Nanobody design against a Rhodococcus YbaB/EbfC family protein

The starting design is a 122-residue nanobody (VHH) modelled against a YbaB/EbfC family DNA-binding protein from Rhodococcus. It lies across the target's strands and the loop between them, using its framework as well as CDR1 and CDR3, while CDR2 reaches a neighboring helix. All structures and binding effects described here come from computation and have not been measured in the laboratory.

Target sequence: MLEDVMAGLGEVTAEAMSVDGRVWVQVDGGGGMIALHLAESACRLEAAELSAAILATAHEAARIAARKRDRLLSDLRESFR

Starting nanobody: EVQLVESGGGVVQPGGSLRLSCAASGFTIRGASLYWYRQAAGIERELIASIDTDDFTYYVDSVKGRFTISRDNSENTMYLQMNSLRAEDTGLYYCAAFPLRPRSPGEPFVYWGQGTLVTVSS

Co-folded model of the target and the binder:
């Protein structure tokens, strides 16, 4: 039971796309980046601008992952009452 | 061939409502992360809402509580319900999709629609 929940939490992933649509990031349940895709036009950004976009996008994806984890834990609590 | 077609844009008074649709073909939206972007004149396109394959949603602060993103997998269509519209909501609204299926060689990772115009004016 608990091991099944931990396995489910380990399967959480989340994705986000940058404000301008040039950066896409996928993270695992802990917020670790597991995929990064850049549109061809992203390569024309200044390095600092691109770095900021990647960071912001990864933070957004991590926020979404945290929401998914919270929903799983909430659902579990409901099932054990 | 993957296509996204937006519809439902138009002219509306402040405080009014519109519902945008994004009809997808060439892939199944059930397996995609879906996005709404908008572009006002003279401004770069910005993300305003998203919904992922688990139906988790995201909204920027400027639209929270007024806009609702949803999908209908049986009609392969995504929607954006826009309520309490303001002049600042005027712009071209684009849908975008990232199918999470394995990609074929040469396939783009994100597909974009052509945009539908929303004008909020008195």
């Amino acid at each position: 039971m608990l091991e099944d929940v931990m396995a489910g939490l380990g399967e959480v992933t989340a994705e986000a796309m940058s404000v301008d649509g040039r950066v896409w990031v996928q993270v695992d349940g802990g917020g670790g980046m597991i995929a990064l895709h850049l549109a061809e036009s992203a390569c024309r950004l200044e390095a600092a601008e691109l770095s900021a976009a990647i960071l912001a996008t990864a933070h957004e994806a991590a926020r979404i992952a945290a929401r998914k984890r919270d929903r799983l834990l909430s659902d579990l609590r409901e099932s054990f009452r | 061939e993957v296509q996204l077609v937006e519809s439902g844009g138009g002219v509306v008074q402040p405080g009014g409502s519109l519902r945008l649709s994004c009809a997808a073909s060439g892939f199944t939206i059930r397996g995609a992360s879906l996005y709404w972007y908008r572009q006002a004149a003279g401004i770069e396109r910005e993300l305003i809402a998203s919904i992922d394959t688990d139906d988790f949603t995201y909204y920027v602060d400027s639209v929270k509580g007024r806009f609702t993103i949803s999908r209908d997998n049986s009609e392969n269509t995504m929607y954006l319900q826009m309520n309490s519209l303001r002049a600042e909501d005027t712009g071209l609204y684009y849908c975008a999709a990232f199918p999470l299926r394995p990609r074929s060689p040469g396939e783009p990772f994100v597909y974009w629609g052509q945009g539908t115009l929303v004008t909020v004016s008195s």

Residues are numbered sequentially along each chain, without an antibody numbering scheme. On the target's strands, M17, W24 and H37 form a largely nonpolar patch, covered by binder residues Y35, F98, L100, F109 and V110. Beside it, target E15 takes a hydrogen bond from binder S33. The target loop from S18 to R22 meets framework residues Y37 and W112. Along the helix, binder D52 and D54 form salt bridges with target K68, binder F56 rests against target R67, K68 and R71, and binder Y58 lies on target E60.

Each trial makes a mutation in the current lead, meaning the best design up to that point.

Trial 1. Y58T, in CDR2, gives a large predicted gain over the starting design and becomes the current lead. The tyrosine lay against target E60, whereas the shorter threonine meets I64, a turn further along the helix. Threonine's methyl group may suit that aliphatic side chain. Contacts also shift elsewhere: binder T57 loses its backbone hydrogen bond to target R67, binder Y37 gains a hydrogen bond to the backbone of target G21, and binder L47 replaces Y37 against target V19. Part of the benefit may therefore come from the nanobody settling differently once the large ring is gone.

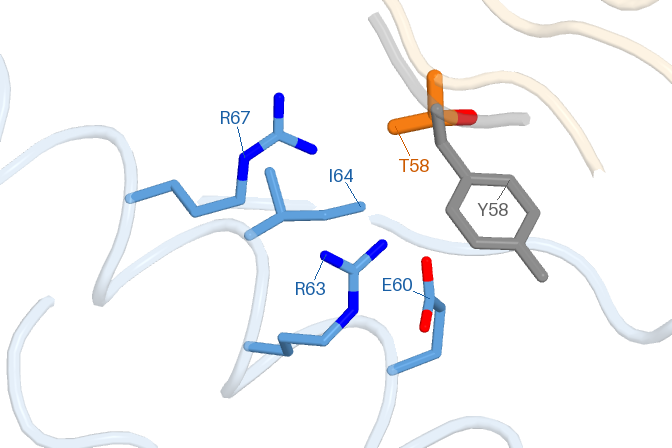
Y58T near target E60, R63, I64 and R67, with the old side chain in gray, the new one in orange and target residues in blue. Each close-up shows one of several predicted models, with close polar atoms joined by dashes; some don't hold up in repeat predictions, and the text doesn't count them.

Trial 2. With D52Y, also in CDR2, predicted binding is much weaker, and the current lead keeps D52. The aspartate forms a salt bridge with target K68 but also sits near the negative charge of target E15. Tyrosine removes that repulsion, lies against target E15 and I64, and hydrogen bonds to the E15 backbone. These additions apparently cannot make up for losing the charge pair and fitting a much larger side chain into the site.

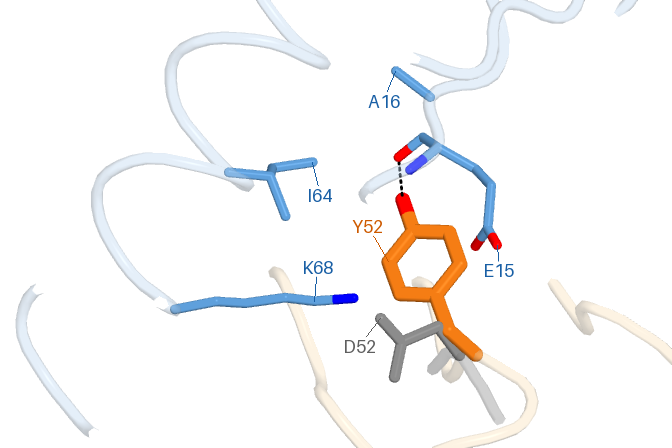
D52Y with target E15, A16, I64 and K68.

Trial 3. Y35L, in CDR1, scores far below the current lead and is dropped. Tyrosine rests on target M17 and hydrogen bonds to target W24, while leucine only grazes M17 and has no polar group to offer. The framework also loosens on the target loop: binder Y37 loses its contact with D20 and its hydrogen bond to G21, and binder L47 leaves V19. Nonpolar character alone seems insufficient here without tyrosine's reach and hydroxyl.

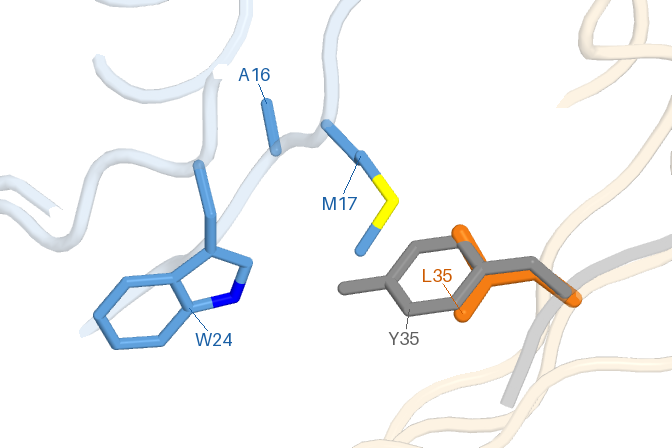
Y35L with target A16, M17 and W24.

Trial 4. Y35R is computed to be strongly unfavorable, so Y35 stays. The model gives no reliable placement for this variant, leaving no new contacts to interpret. Arginine is long and can donate hydrogen bonds, but a flexible, charged chain may be a poor substitute for an aromatic ring beside target M17 and W24.

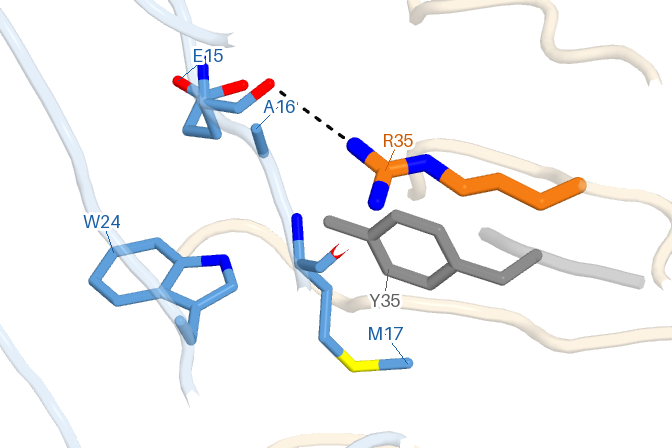
Y35R with target E15, A16, M17 and W24.

Trial 5. F109H, in CDR3, scores about level with the current lead and is not carried forward. In this design the phenylalanine lies against target H37, and histidine does the same, while binder L100 picks up a contact with target E15. A smaller, more polar ring appears able to do the same job at this stage.

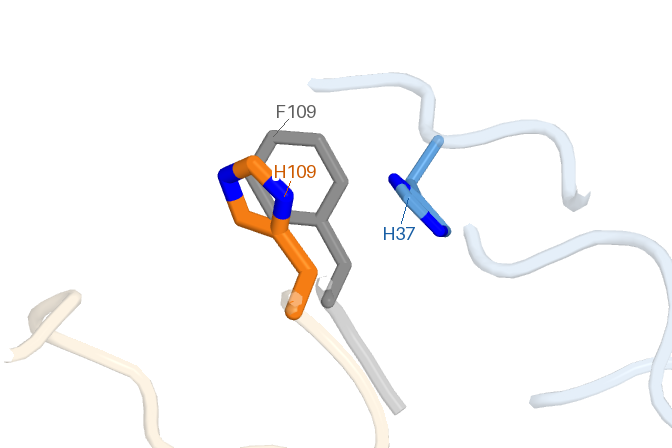
F109H beside target H37.

Trial 6. F56Y, in CDR2, leaves predicted binding essentially unchanged, and F56 is retained. Phenylalanine spreads over target I64, R67, K68 and R71, while tyrosine keeps I64 and K68. Losing the arginine contacts has no evident net cost, which suggests that either ring adequately covers the isoleucine and the hydrocarbon stem of the lysine.

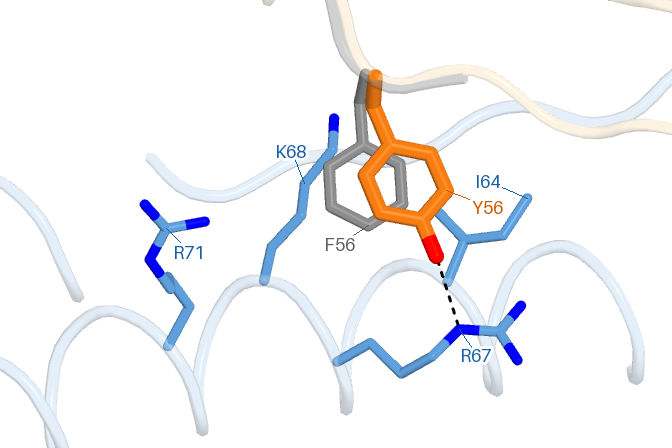
F56Y with target I64, R67, K68 and R71.

Trial 7. S33W, in CDR1, brings a predicted loss and is set aside. Tryptophan still hydrogen bonds to target E15, as serine does, and adds packing against target E15 and W24. However, binder Y37 loses its contacts with target D20 and G21, including the hydrogen bond to the G21 backbone. A plausible reading is that extra bulk over the strands disturbs the framework's seating on the loop, costing more than the local packing returns.

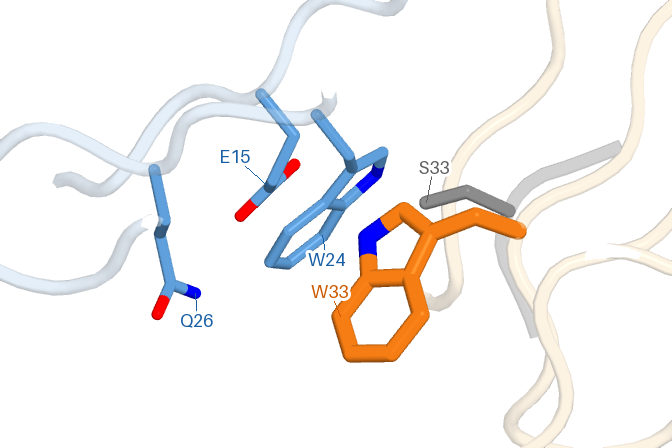
S33W with target E15, W24 and Q26.

Trial 8. L100M, in CDR3, is computed to be neutral, so the current lead stands. Both side chains lie on target W24, and binder F109 gains a contact with target M17 in the variant. Exchanging one medium-sized nonpolar residue for another changes little of the chemistry, consistent with the level result.

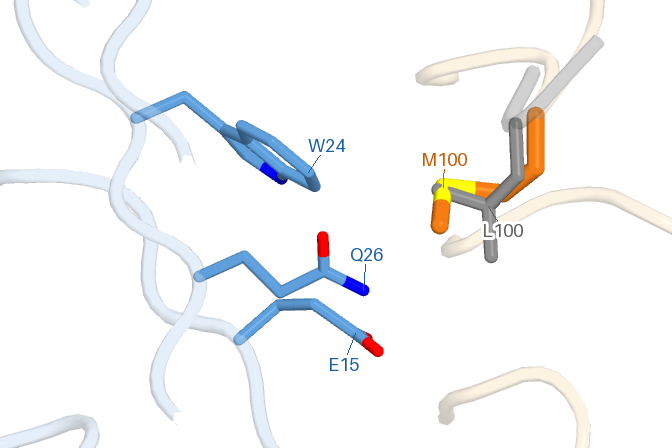
L100M with target E15, W24 and Q26.

Trial 9. F98R, in CDR3, scores above the current lead and replaces it. Arginine keeps the phenylalanine's contacts with target W24 and H37, extends to M17 and adds a hydrogen bond to H37. Binder F109 also spreads onto target M17, R22 and V23. In exchange, target W24 loses its hydrogen bond with binder Y35 and its contact with binder L100, and binder W112 leaves target G21. Arginine probably suits this spot because its stem can cover nonpolar surface while its tip reaches a polar partner.

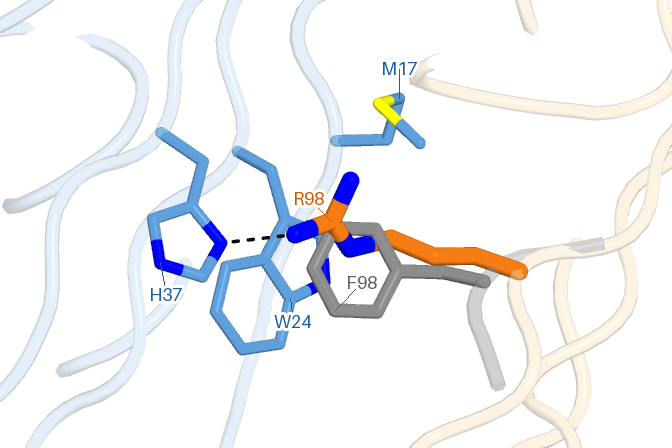
F98R with target M17, W24 and H37.

Trial 10. With V110A, in CDR3, predicted binding is stronger, and the mutation joins Y58T and F98R in the current lead. Valine sits against target M17, whereas alanine hardly reaches it. Meanwhile, framework residue W112 regains its contact with target G21. The smaller side chain may let its neighbors settle closer, particularly now that binder R98 and F109 also cover target M17.

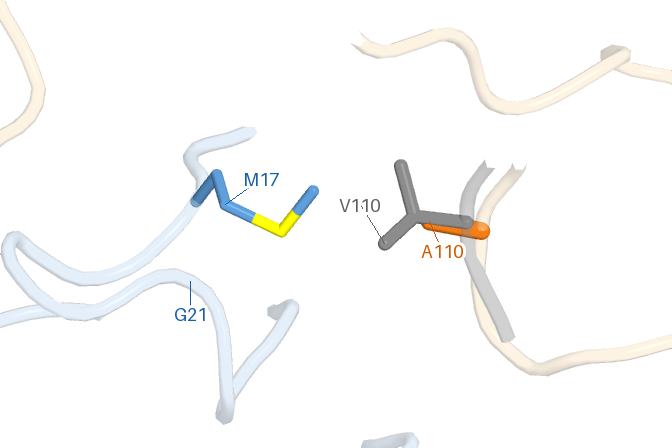
V110A with target M17 and G21.

Trial 11. T58D produces a large predicted loss, and T58 remains. Aspartate keeps the contact with target I64 and forms a salt bridge with target R67, but it also brings negative charge close to target E60. Binder Y37 gains a contact with target M17 while losing D20 and the hydrogen bond to G21. Repulsion, the cost of stripping water from a carboxylate and the altered hold on the loop could each help outweigh the new salt bridge.

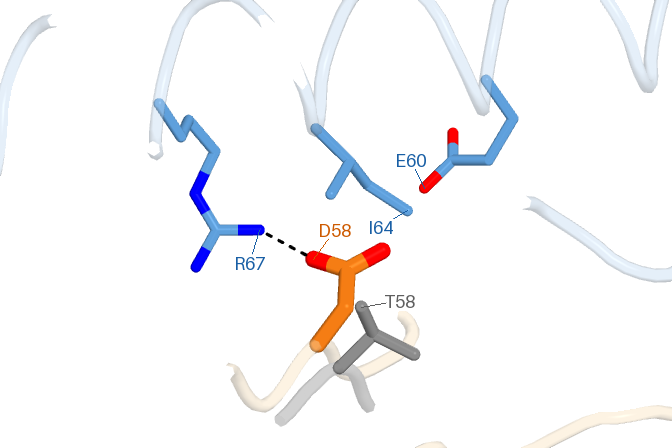
T58D with target E60, I64 and R67.

Trial 12. R98Y is computed to be unfavorable, so the arginine is kept. Tyrosine likewise lies on target M17 and W24 and hydrogen bonds to H37, and binder L100 returns to target W24. The contacts do not explain the loss. Arginine's charge or flexibility may matter, since it scores above both aromatic residues seen at this position.

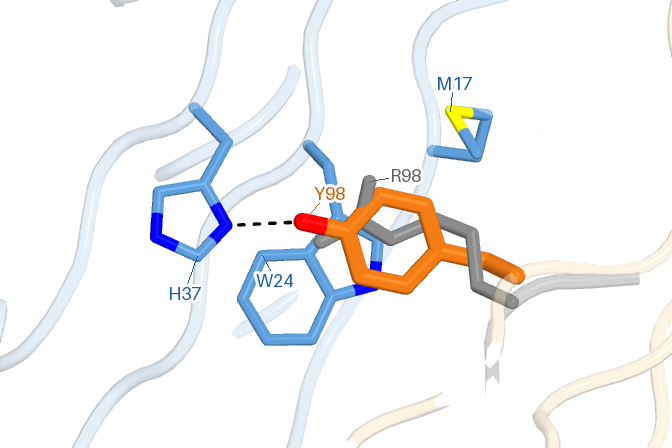
R98Y with target M17, W24 and H37.

Trial 13. L100E makes no appreciable difference to predicted binding and is not adopted. In the current lead, L100 has no persistent contact with the target, and glutamate makes none either. The position probably now lies outside the working interface, where even a new charge is tolerated.

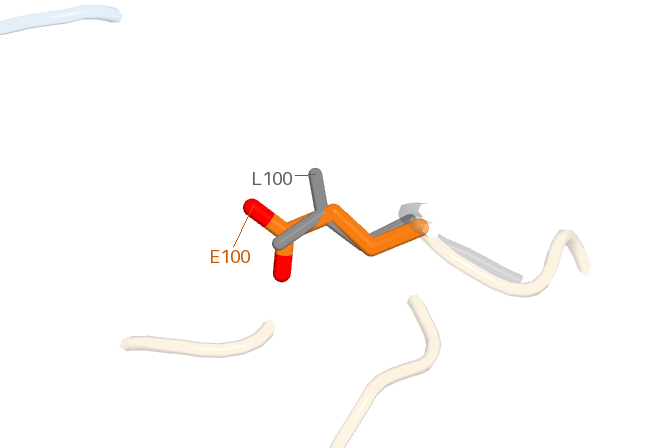
L100E, with no target residue near enough to be drawn.

Trial 14. D54Y, in CDR2, scores far below the current lead and is discarded. Aspartate forms a salt bridge with target K68, which a neutral tyrosine cannot reproduce. The variant's modelled arrangement is too uncertain to read, so the missing charge pair is a likely cause but remains an inference.

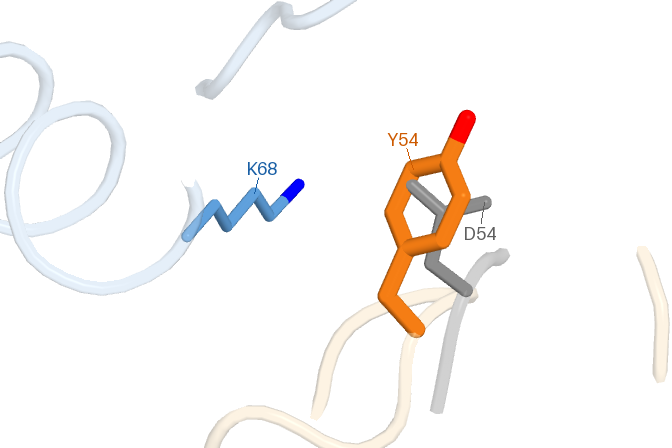
D54Y beside target K68.

Trial 15. A110W makes predicted binding much weaker, and A110 stays. Where alanine only brushes target M17, tryptophan touches M17, R22, W24, H37 and A39. Its neighbors give way: binder R98 loses target M17 and its hydrogen bond to H37, pairing with target E15 instead, and binder F109 also loses M17. The large ring seems to compete for surface they already use well. This fits alanine's advantage over valine and shows how a residue can gain contacts while the design as a whole scores lower.

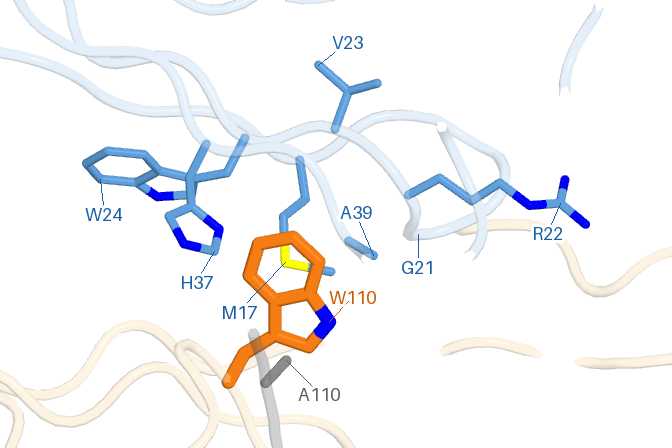
A110W with target M17, G21, R22, V23, W24, H37 and A39.

Trial 16. D54P is computed to be strongly unfavorable, leaving the current lead unchanged. No dependable arrangement emerges for this variant. Proline removes the charge that pairs with target K68 and may also distort the CDR2 backbone. Because tyrosine and proline both bring large predicted losses despite their different shapes, loss of the aspartate is the simplest shared explanation.

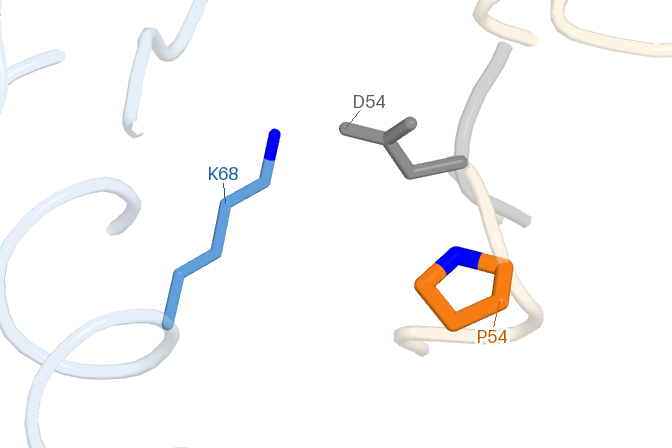
D54P beside target K68.

The best design overall is the one from trial 10, carrying Y58T, F98R and V110A. It scores far above the starting nanobody, and its interface is predicted with confidence.

Final nanobody: EVQLVESGGGVVQPGGSLRLSCAASGFTIRGASLYWYRQAAGIERELIASIDTDDFTTYVDSVKGRFTISRDNSENTMYLQMNSLRAEDTGLYYCAARPLRPRSPGEPFAYWGQGTLVTVSS

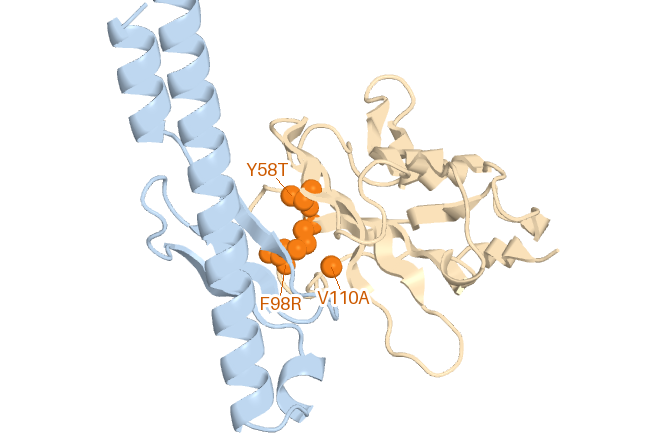
The whole final complex, with the target in pale blue, the binder in pale orange and the side chains changed by Y58T, F98R and V110A as orange spheres.

Along the target helix, the predictions favor aspartates at binder positions 52 and 54, both paired with target K68. Position 56 accepts either phenylalanine or tyrosine over target I64 and K68. Position 58 does best with the small, neutral threonine against target I64, and much worse with a bulky tyrosine or a negative charge near target E60.

Over the strands, the predictions favor a small hydrogen-bonding residue at binder position 33 and tyrosine at 35. Both bond to target E15 in the final model, where Y35 also covers target M17. Arginine is preferred at 98, lying across target M17 and W24 and bonding to H37. Binder F109 covers a broad surface next to it, although histidine is tolerated in an earlier lead, and position 110 is best kept small. Position 100 shows no preference among the residues tried.

At the target loop, the final model relies on framework residues Y37, R45 and L47 for hydrogen bonds to the backbone from S18 to G21, with binder W112 resting on target G21. These positions are not mutated directly, but several predicted losses coincide with Y37 giving up part of that hold. The predictions favor preserving this seating and the salt bridges to target K68, keeping the tyrosine at binder position 35, and avoiding bulky side chains at 33 and 110.